# Shaping a minibinder against MraZ

The target is the transcriptional regulator MraZ from Actinomycetaceae, possibly one domain of it: MFMGSYSPRLDDKGRLILPAKFREELSDGLVLTRGQERCLYAFPMREFERMYAQLQAAPISQKRARDYMRVMLSGADQQTPDKQGRITIAPPLRAYASLSRELAVNGVGSRLEIWDAATWDAYLAEQESVFASTAEEIIPGFF

The starting design is a 65-residue minibinder: DDEEAFALELMRSFLRHARRARREARRGNRREARKAARQASASLNLLHYLFTPSTIVRVYREVVQ

Modelled complex:
Amino acid sequence: MFMGSYSPRLDDKGRLILPAKFREELSDGLVLTRGQERCLYAFPMREFERMYAQLQAAPISQKRARDYMRVMLSGADQQTPDKQGRITIAPPLRAYASLSRELAVNGVGSRLEIWDAATWDAYLAEQESVFASTAEEIIPGFF
Amino acid sequence: DDEEAFALELMRSFLRHARRARREARRGNRREARKAARQASASLNLLHYLFTPSTIVRVYREVVQ
């Protein structure tokens, strides 16, 4: 399970060092994908396989599922971090997430999210306002 | 957009099958209740894998209006 927020930097070759806390769960491989809100998702390989299995079990439109997954997996990259915990973010994924040199890497349960730091700060500020409003209308048992 | 449409479909699927699971359990239909519960769980798990918490809350509110 991934939790916490970290502020690594992207180097000139599009590489970042994963926070040490996250390296063990990703040491057997990860899949880097497009994420919602113009971020990137990094899944441990096991979690990616579990997610894919849920697509078959869910009673949903298979066309809509395929269309969403094609976009999400566009430019997807499977890799294993090096000995220093470094991963490379290819140019298409960097462009998708508008990554500059400063990043935000966030643990979100079963995945990591990789954001441009300024974009993340703006998103978080907006969501804190939404969270406060939603907390007044929390539905028991849903989350 | 297409992302929100998929999240809405998953949310509707979750709520529909969760209600069915409870209904079938009350009727003593264990096989049907378990099947519906698995379908609800799969829909909910995909919501968490694919979407942010803010999107999940937003589509929940839209479905229950």
């Amino acid at each position: 399970m991934f939790m916490g927020s970290y502020s690594p930097r992207l180097d000139d070759k599009g590489r970042l060092i994963l926070p040490a806390k996250f390296r063990e769960e990703l040491s057997d491989g990860l899949v880097l994908t497009r994420g919602q809100e113009r971020c990137l998702y990094a899944f441990p390989m096991r979690e990616f396989e579990r997610m894919y299995a849920q697509l078959q079990a869910a009673p949903i439109s298979q066309k809509r599922a395929r269309d969403y997954m094609r976009v999400m997996l566009s430019g997807a990259d499977q890799q294993t971090p090096d000995k220093q915990g470094r991963i490379t973010i290819a140019p298409p994924l960097r462009a998708y997430a508008s990554l500059s040199r400063e990043l935000a890497v966030n643990g979100v349960g079963s995945r990591l999210e990789i954001w441009d730091a300024a974009t993340w700060d703006a998103y978080l500020a907006e969501q804190e306002s939404v969270f406060a409003s939603t907390a007044e209308e929390i539905i028991p048992g849903f989350f | 957009d297409d992302e929100e449409a998929f999240a809405l479909e998953l949310m509707r699927s979750f709520l529909r099958h969760a209600r069915r699971a409870r209904r079938e359990a009350r009727r003593g239909n264990r096989r049907e209740a378990r099947k519906a519960a698995r379908q609800a769980s799969a829909s909910l798990n995909l919501l968490h894998y694919l979407f942010t918490p803010s999107t999940i809350v937003r589509v929940y509110r839209e479905v229950v209006q």

The target site combines nonpolar residues, including Met51, Leu55, Ile60 and Met72, with aromatic Tyr68 and polar residues such as Gln36, Glu37, Arg64 and Glu113. The binder meets it with three helices and the loop after helix 2.

All structures and outcomes here are computed; nothing has been made or measured. Each variant applies swaps to the incumbent, the best binder design so far.

## p.Phe6Tyr + p.Leu50Arg

What do an extra hydroxyl in helix 1 and a positive charge in helix 2 do?

Result: The variant ranks far lower, with no reliable pose. In the incumbent, Leu50 rests against target Met51, Tyr68 and Met72, plausibly a costly place for a charge, though Tyr6 may share the blame.

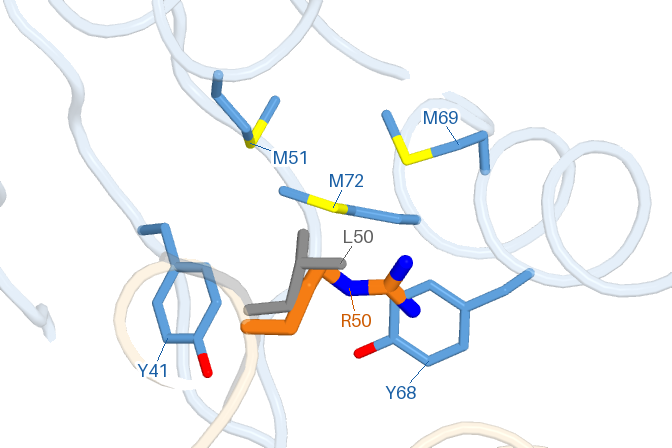
p.Leu50Arg is overlaid on the earlier pose, with the old side chain gray, the new orange, and target residues including Met51, Tyr68 and Met72 blue. Dashes in these pictures mark polar contacts in a single prediction; the text counts only contacts that most of the models share.

## p.Leu46Tyr + p.Tyr60Val

Suppose helix 2 gains an aromatic ring while helix 3 gives one up?

Result: This is a poorer predicted binder, and its placement is uncertain. Tyrosine may crowd target Gln54 and Leu55, where binder Leu46 fits, while valine may fall short of target Ile139.

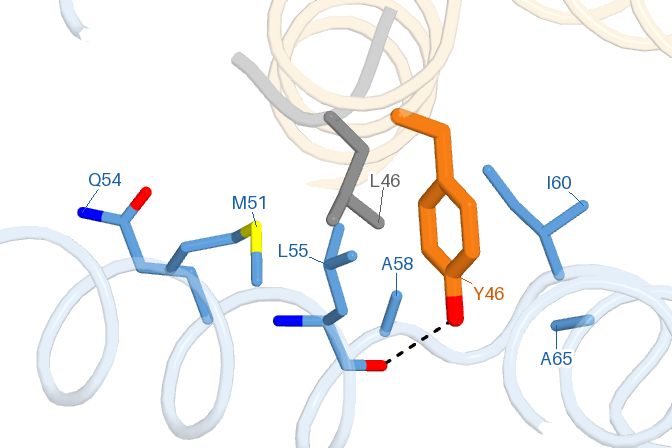
p.Leu46Tyr is shown with target Gln54 and Leu55.

## p.Tyr49Trp + p.Leu50Met

How does helix 2 fare with a larger ring and a more flexible chain at its end?

Result: The pair underperforms in silico. Tryptophan lacks the hydroxyl that binder Tyr49 offers to target Glu47, and methionine may fit differently from leucine. Without a dependable pose, the cause stays open.

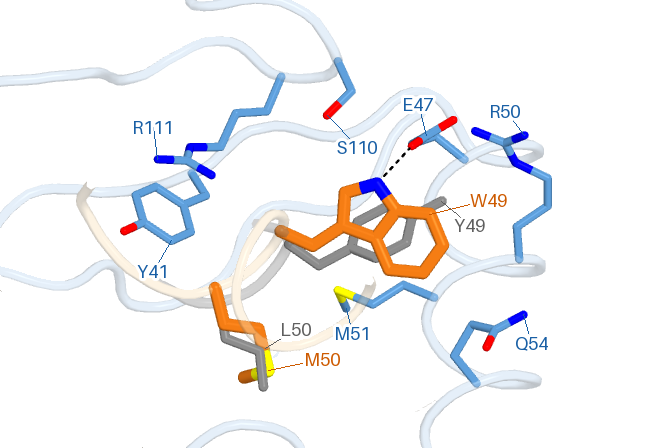
p.Tyr49Trp + p.Leu50Met appears with target Glu47, Met51 and Arg111.

## p.Thr52Tyr + p.Ile56Asp

What about tyrosine in the loop and an acid in helix 3?

Result: The design ranks lower and cannot be placed with confidence. Aspartate is probably a poor substitute for binder Ile56 against the nonpolar ring of target Phe142. Tyrosine might also disturb the loop's fit at target Gln36.

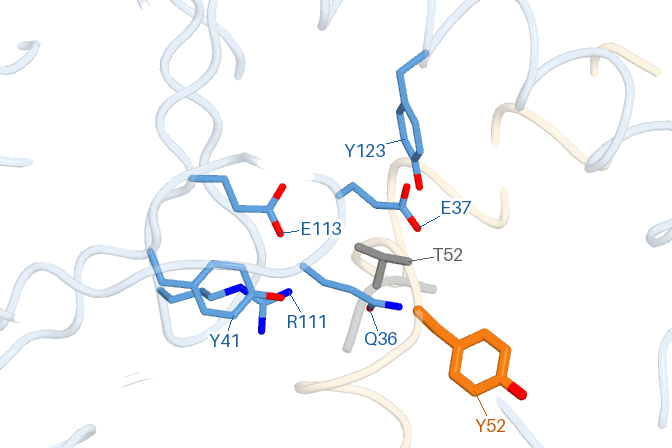
p.Thr52Tyr is overlaid on the earlier pose near target Gln36, Glu37 and Glu113.

## p.Gln39His + p.Tyr49Met

Where do histidine and methionine in helix 2 leave the design?

Result: They make a poorer predicted binder. In the incumbent, Gln39 touches target Pro59 and Tyr49 hydrogen-bonds to target Glu47. Methionine cannot keep that bond, but no trustworthy pose shows whether this matters.

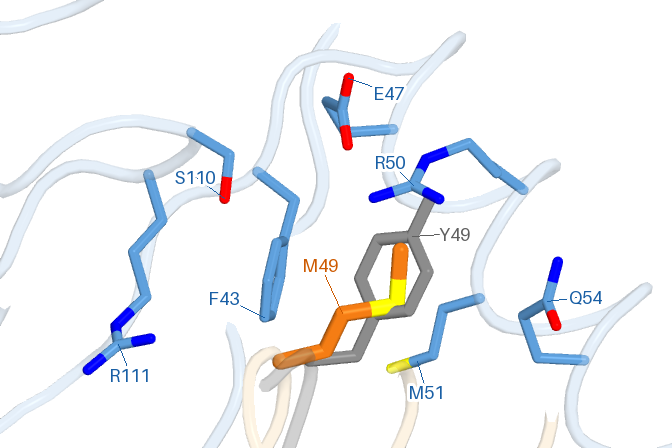
p.Tyr49Met is drawn with target Glu47, Arg50 and Met51.

## p.Glu3Ala + p.His17Gln

What happens when helix 1 trades an acid for alanine and a ring for an amide?

Result: The variant outperforms the start in silico and becomes the incumbent. Binder Ala3 still meets target Tyr68, and binder Gln17 still meets target Pro59. These unchanged partners leave the gain unexplained.

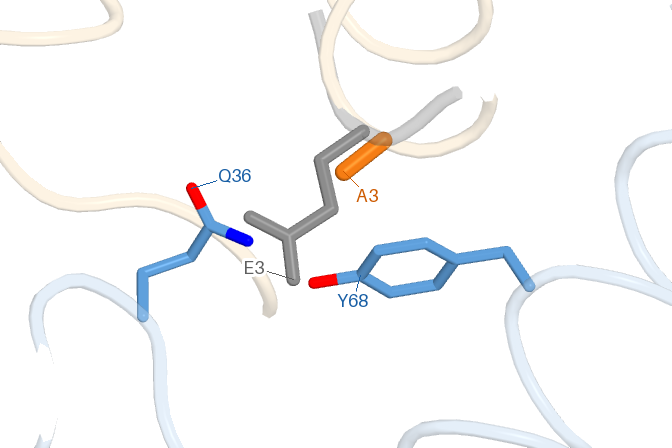
p.Glu3Ala appears beside target Gln36 and Tyr68.

## p.Leu50Asn + p.Thr52His

How do an amide ending helix 2 and a histidine in the loop compare?

Result: Together they rank lower. Binder His52 hydrogen-bonds to target Glu113 and Tyr123. Binder Asn50 keeps its backbone bond to target Tyr41 but loses contact with target Met51, Tyr68 and Met72. The lost nonpolar packing plausibly outweighs the new bonds.

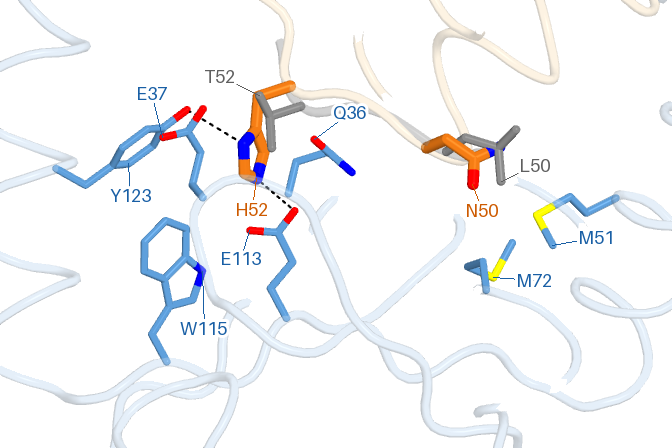
p.Leu50Asn + p.Thr52His is shown with target Met51, Met72, Glu113 and Tyr123.

## p.Ala42Thr + p.Leu46Met

What if two side chains a turn apart in helix 2 lengthen?

Result: The variant underperforms in silico. Binder Met46 reaches target Met51, while binder Leu50 loses that contact, suggesting competition for space. Binder Thr42 touches target Gln54 instead of Ala57, and its branching may suit the helix less well.

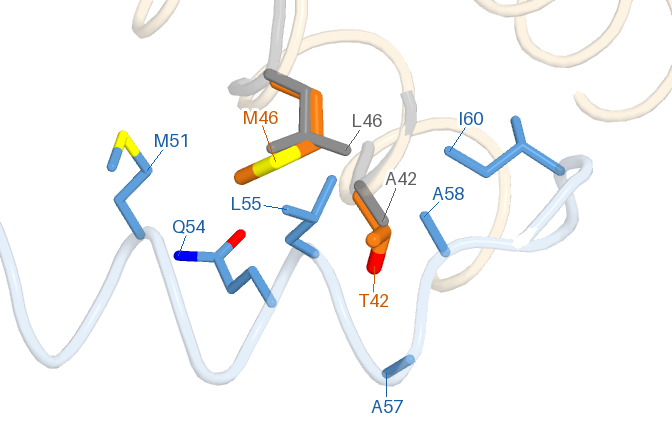
p.Ala42Thr + p.Leu46Met appears with target Met51, Gln54 and Ala58.

## p.Tyr49Met + p.Thr52His

What comes of combining two familiar swaps, in helix 2 and the loop?

Result: This is a far better predicted binder, and both swaps carry forward. Binder Met49 gives up the bond to target Glu47 but lies against Arg50 and Met51, keeping its backbone bond to Arg111. Where binder Thr52 only touches target Glu37, His52 nestles among target Gln36, Glu37 and Trp115, hydrogen-bonding to Glu113 and the Gln36 backbone.

A ring that both packs and donates hydrogen bonds seems suited to this polar patch, although neither swap is tested alone. Each has appeared in a losing pair, so context matters.

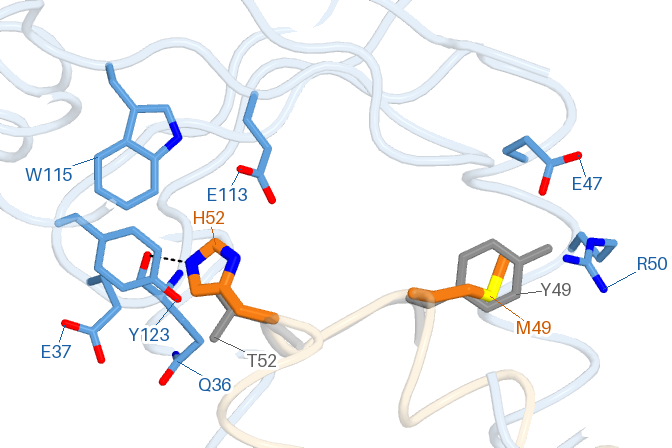
p.Tyr49Met + p.Thr52His is drawn with target Gln36, Arg50, Glu113 and Trp115.

## p.Gln39Glu + p.Ser54Asp

How does the target receive new acids in helices 2 and 3?

Result: The design ranks far lower. Binder Glu39 stays on target Pro59, but binder Asp54 forfeits serine's hydrogen bonds to target Tyr123 and Gln127 and sits near target Glu37. Lost bonds and charge repulsion are likely contributors.

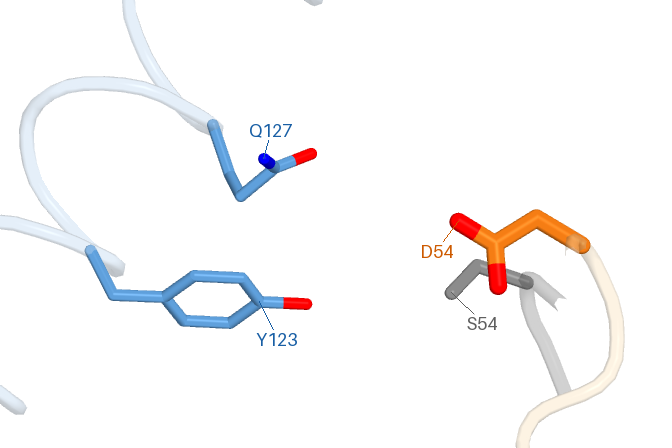
p.Ser54Asp appears with target Tyr123 and Gln127.

## p.Phe6Met + p.Ser13Thr

Suppose helix 1 exchanges a ring for a flexible chain and adds a methyl group?

Result: It underperforms heavily in silico. Binder Met6 contacts target Met69 instead of Arg64, and binder Glu9 loses its salt bridge to that arginine. Binder Thr13 settles on target Pro59 as binder Gln17 leaves it. Phenylalanine may help hold this region in register.

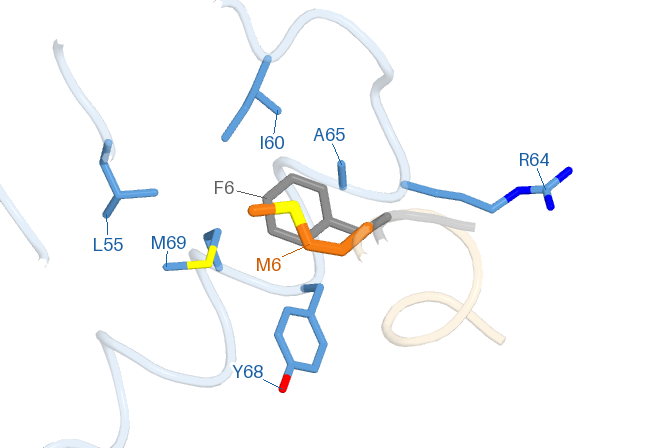
p.Phe6Met is shown with target Ile60, Arg64, Tyr68 and Met69.

## p.Leu50Phe + p.His52Thr

What if helix 2 ends in phenylalanine and the loop returns to threonine?

Result: A far poorer predicted binder emerges, with no reliable pose. The reversion removes the ring that bonds to target Glu113, and phenylalanine may be too bulky for leucine's place among target Met51, Tyr68 and Met72.

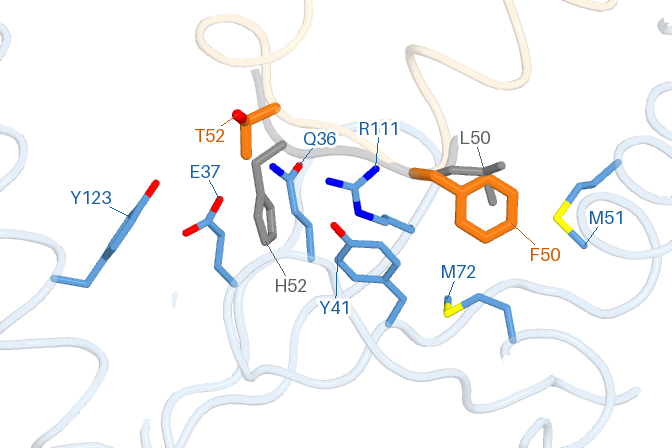
p.Leu50Phe + p.His52Thr appears with target Gln36, Met51 and Met72.

## p.Phe51Glu + p.His52Met

How does the loop do with an acid and a thioether replacing its rings?

Result: The variant ranks far lower, its docking uncertain. Glutamate probably cannot reproduce the packing of binder Phe51 on target Gln36 and Tyr68, and methionine cannot donate histidine's side-chain hydrogen bonds.

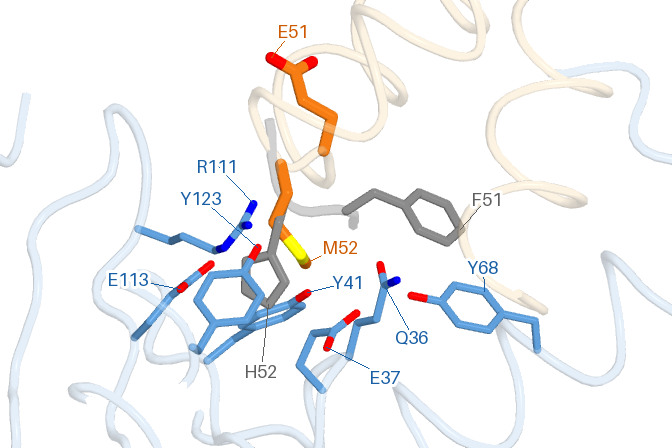
p.Phe51Glu + p.His52Met is drawn with target Gln36, Tyr68 and Glu113.

## p.Phe51Thr + p.Arg61His

And what of shorter side chains in the loop and helix 3?

Result: They underperform in silico by a wide margin. Binder Thr51 only grazes target Gln36, losing Tyr68 and the backbone bond to Arg111. Binder His61 finds no lasting partner, whereas arginine touches target Thr134. The loop may need its aromatic surface, though either swap could contribute.

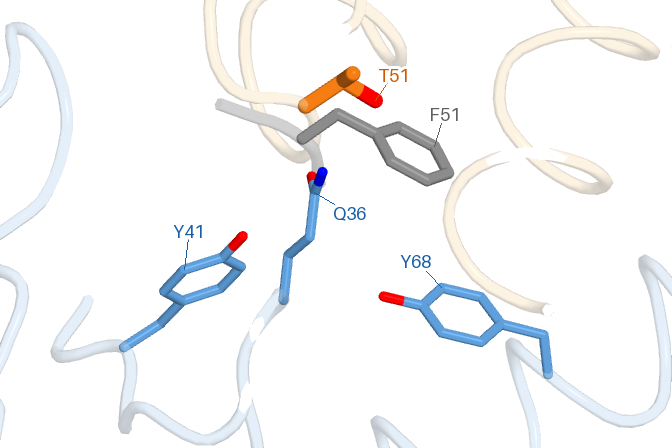
p.Phe51Thr appears with target Gln36, Tyr41 and Tyr68.

## p.Glu9Ser + p.Ala42Thr

What follows from placing hydroxyl groups in helices 1 and 2?

Result: The design ranks far lower, and its pose shifts. Binder Ser9 loses glutamate's salt bridge to target Arg64 and its bond to the Ser61 backbone. Binder Thr42 moves from around target Ala57 and Ala58 to hydrogen-bond with Glu47. Losing an anchor, adding bulk, or both may displace the binder.

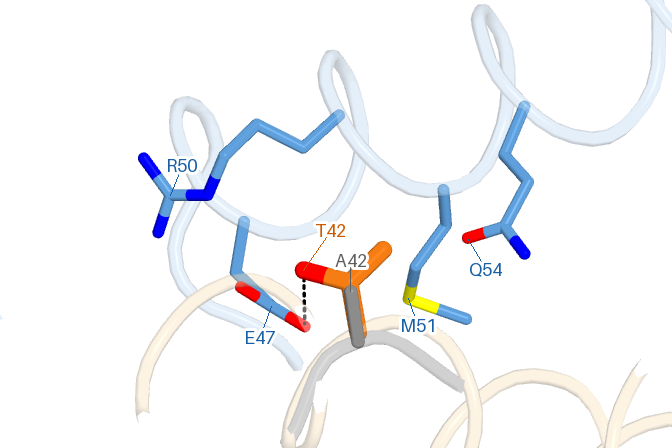
p.Ala42Thr is shown near target Glu47, Arg50 and Met51, with the old binder overlaid on the new pose.

## p.Asp2Ile + p.Ala5Glu

What if the start of helix 1 takes an isoleucine and moves its acid a turn along?

Result: The variant ranks higher and becomes the incumbent. Binder Asp2 has no consistent partner, but Ile2 lies against target Asp67 and Tyr68. Binder Glu5, like alanine, merely brushes target Arg64. The added packing is the likelier explanation, though it is not isolated.

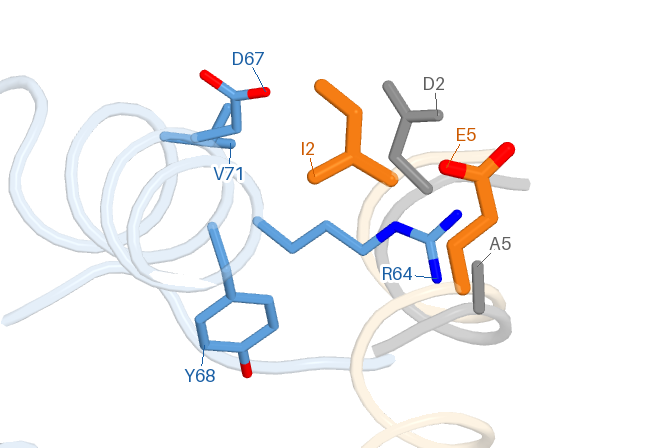
p.Asp2Ile + p.Ala5Glu appears with target Arg64, Asp67 and Tyr68.

## p.Phe6Tyr + p.Gln17Ile

How does helix 1 fare with an added hydroxyl and a nonpolar replacement for its amide?

Result: This is a far poorer predicted binder, without a dependable pose. The hydroxyl may fit badly where binder Phe6 meets target Ile60, Ala65 and Tyr68, consistent with the earlier Tyr6 variant. Isoleucine could also disturb the contact with target Pro59.

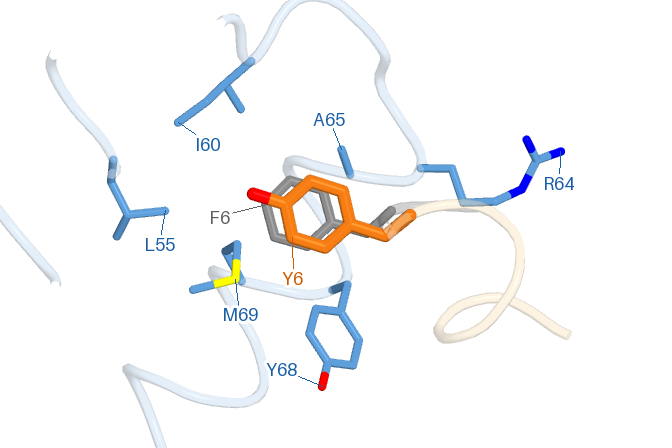
p.Phe6Tyr is drawn with target Ile60, Ala65 and Tyr68.

## The final design and what MraZ asks of it

The overall best carries p.Asp2Ile + p.Glu3Ala + p.Ala5Glu + p.His17Gln + p.Tyr49Met + p.Thr52His. It ranks far higher than the start, and its interface is confidently predicted.

Its sequence is: DIAEEFALELMRSFLRQARRARREARRGNRREARKAARQASASLNLLHMLFHPSTIVRVYREVVQ

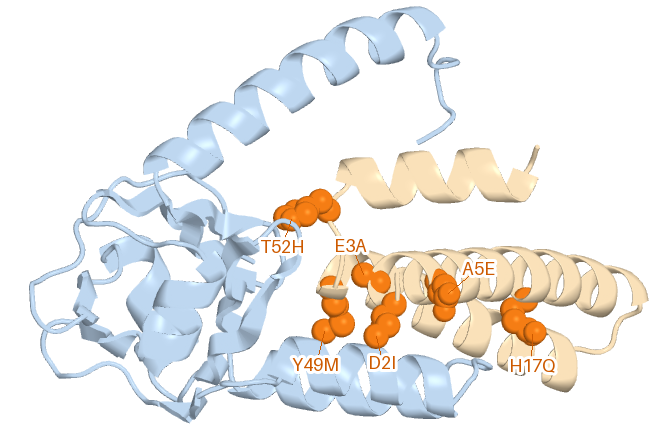
The final complex shows the target in pale blue and the binder in pale orange, with side chains that differ from the start as orange spheres.

Because the swaps come in pairs, preferences at single positions remain inferences. In binder helix 1, the predictions favor nonpolar Ile2, Ala3 and Phe6 around target Tyr68, with acidic Glu9 facing target Arg64. In binder helix 2, they favor small Ala42 and aliphatic Leu46, Met49 and Leu50 along the surface around target Met51 and Gln54. Beyond it, they favor aromatic Phe51, a hydrogen-bonding ring at His52 toward target Glu113, and small, neutral Ser54 toward target Tyr123 and Gln127.

On the binder, the predictions argue against replacing Phe6 or Leu50, even with similar residues, shortening Glu9, enlarging positions 42 and 46, removing the loop's rings, or putting an acid at position 54 beside target Glu37.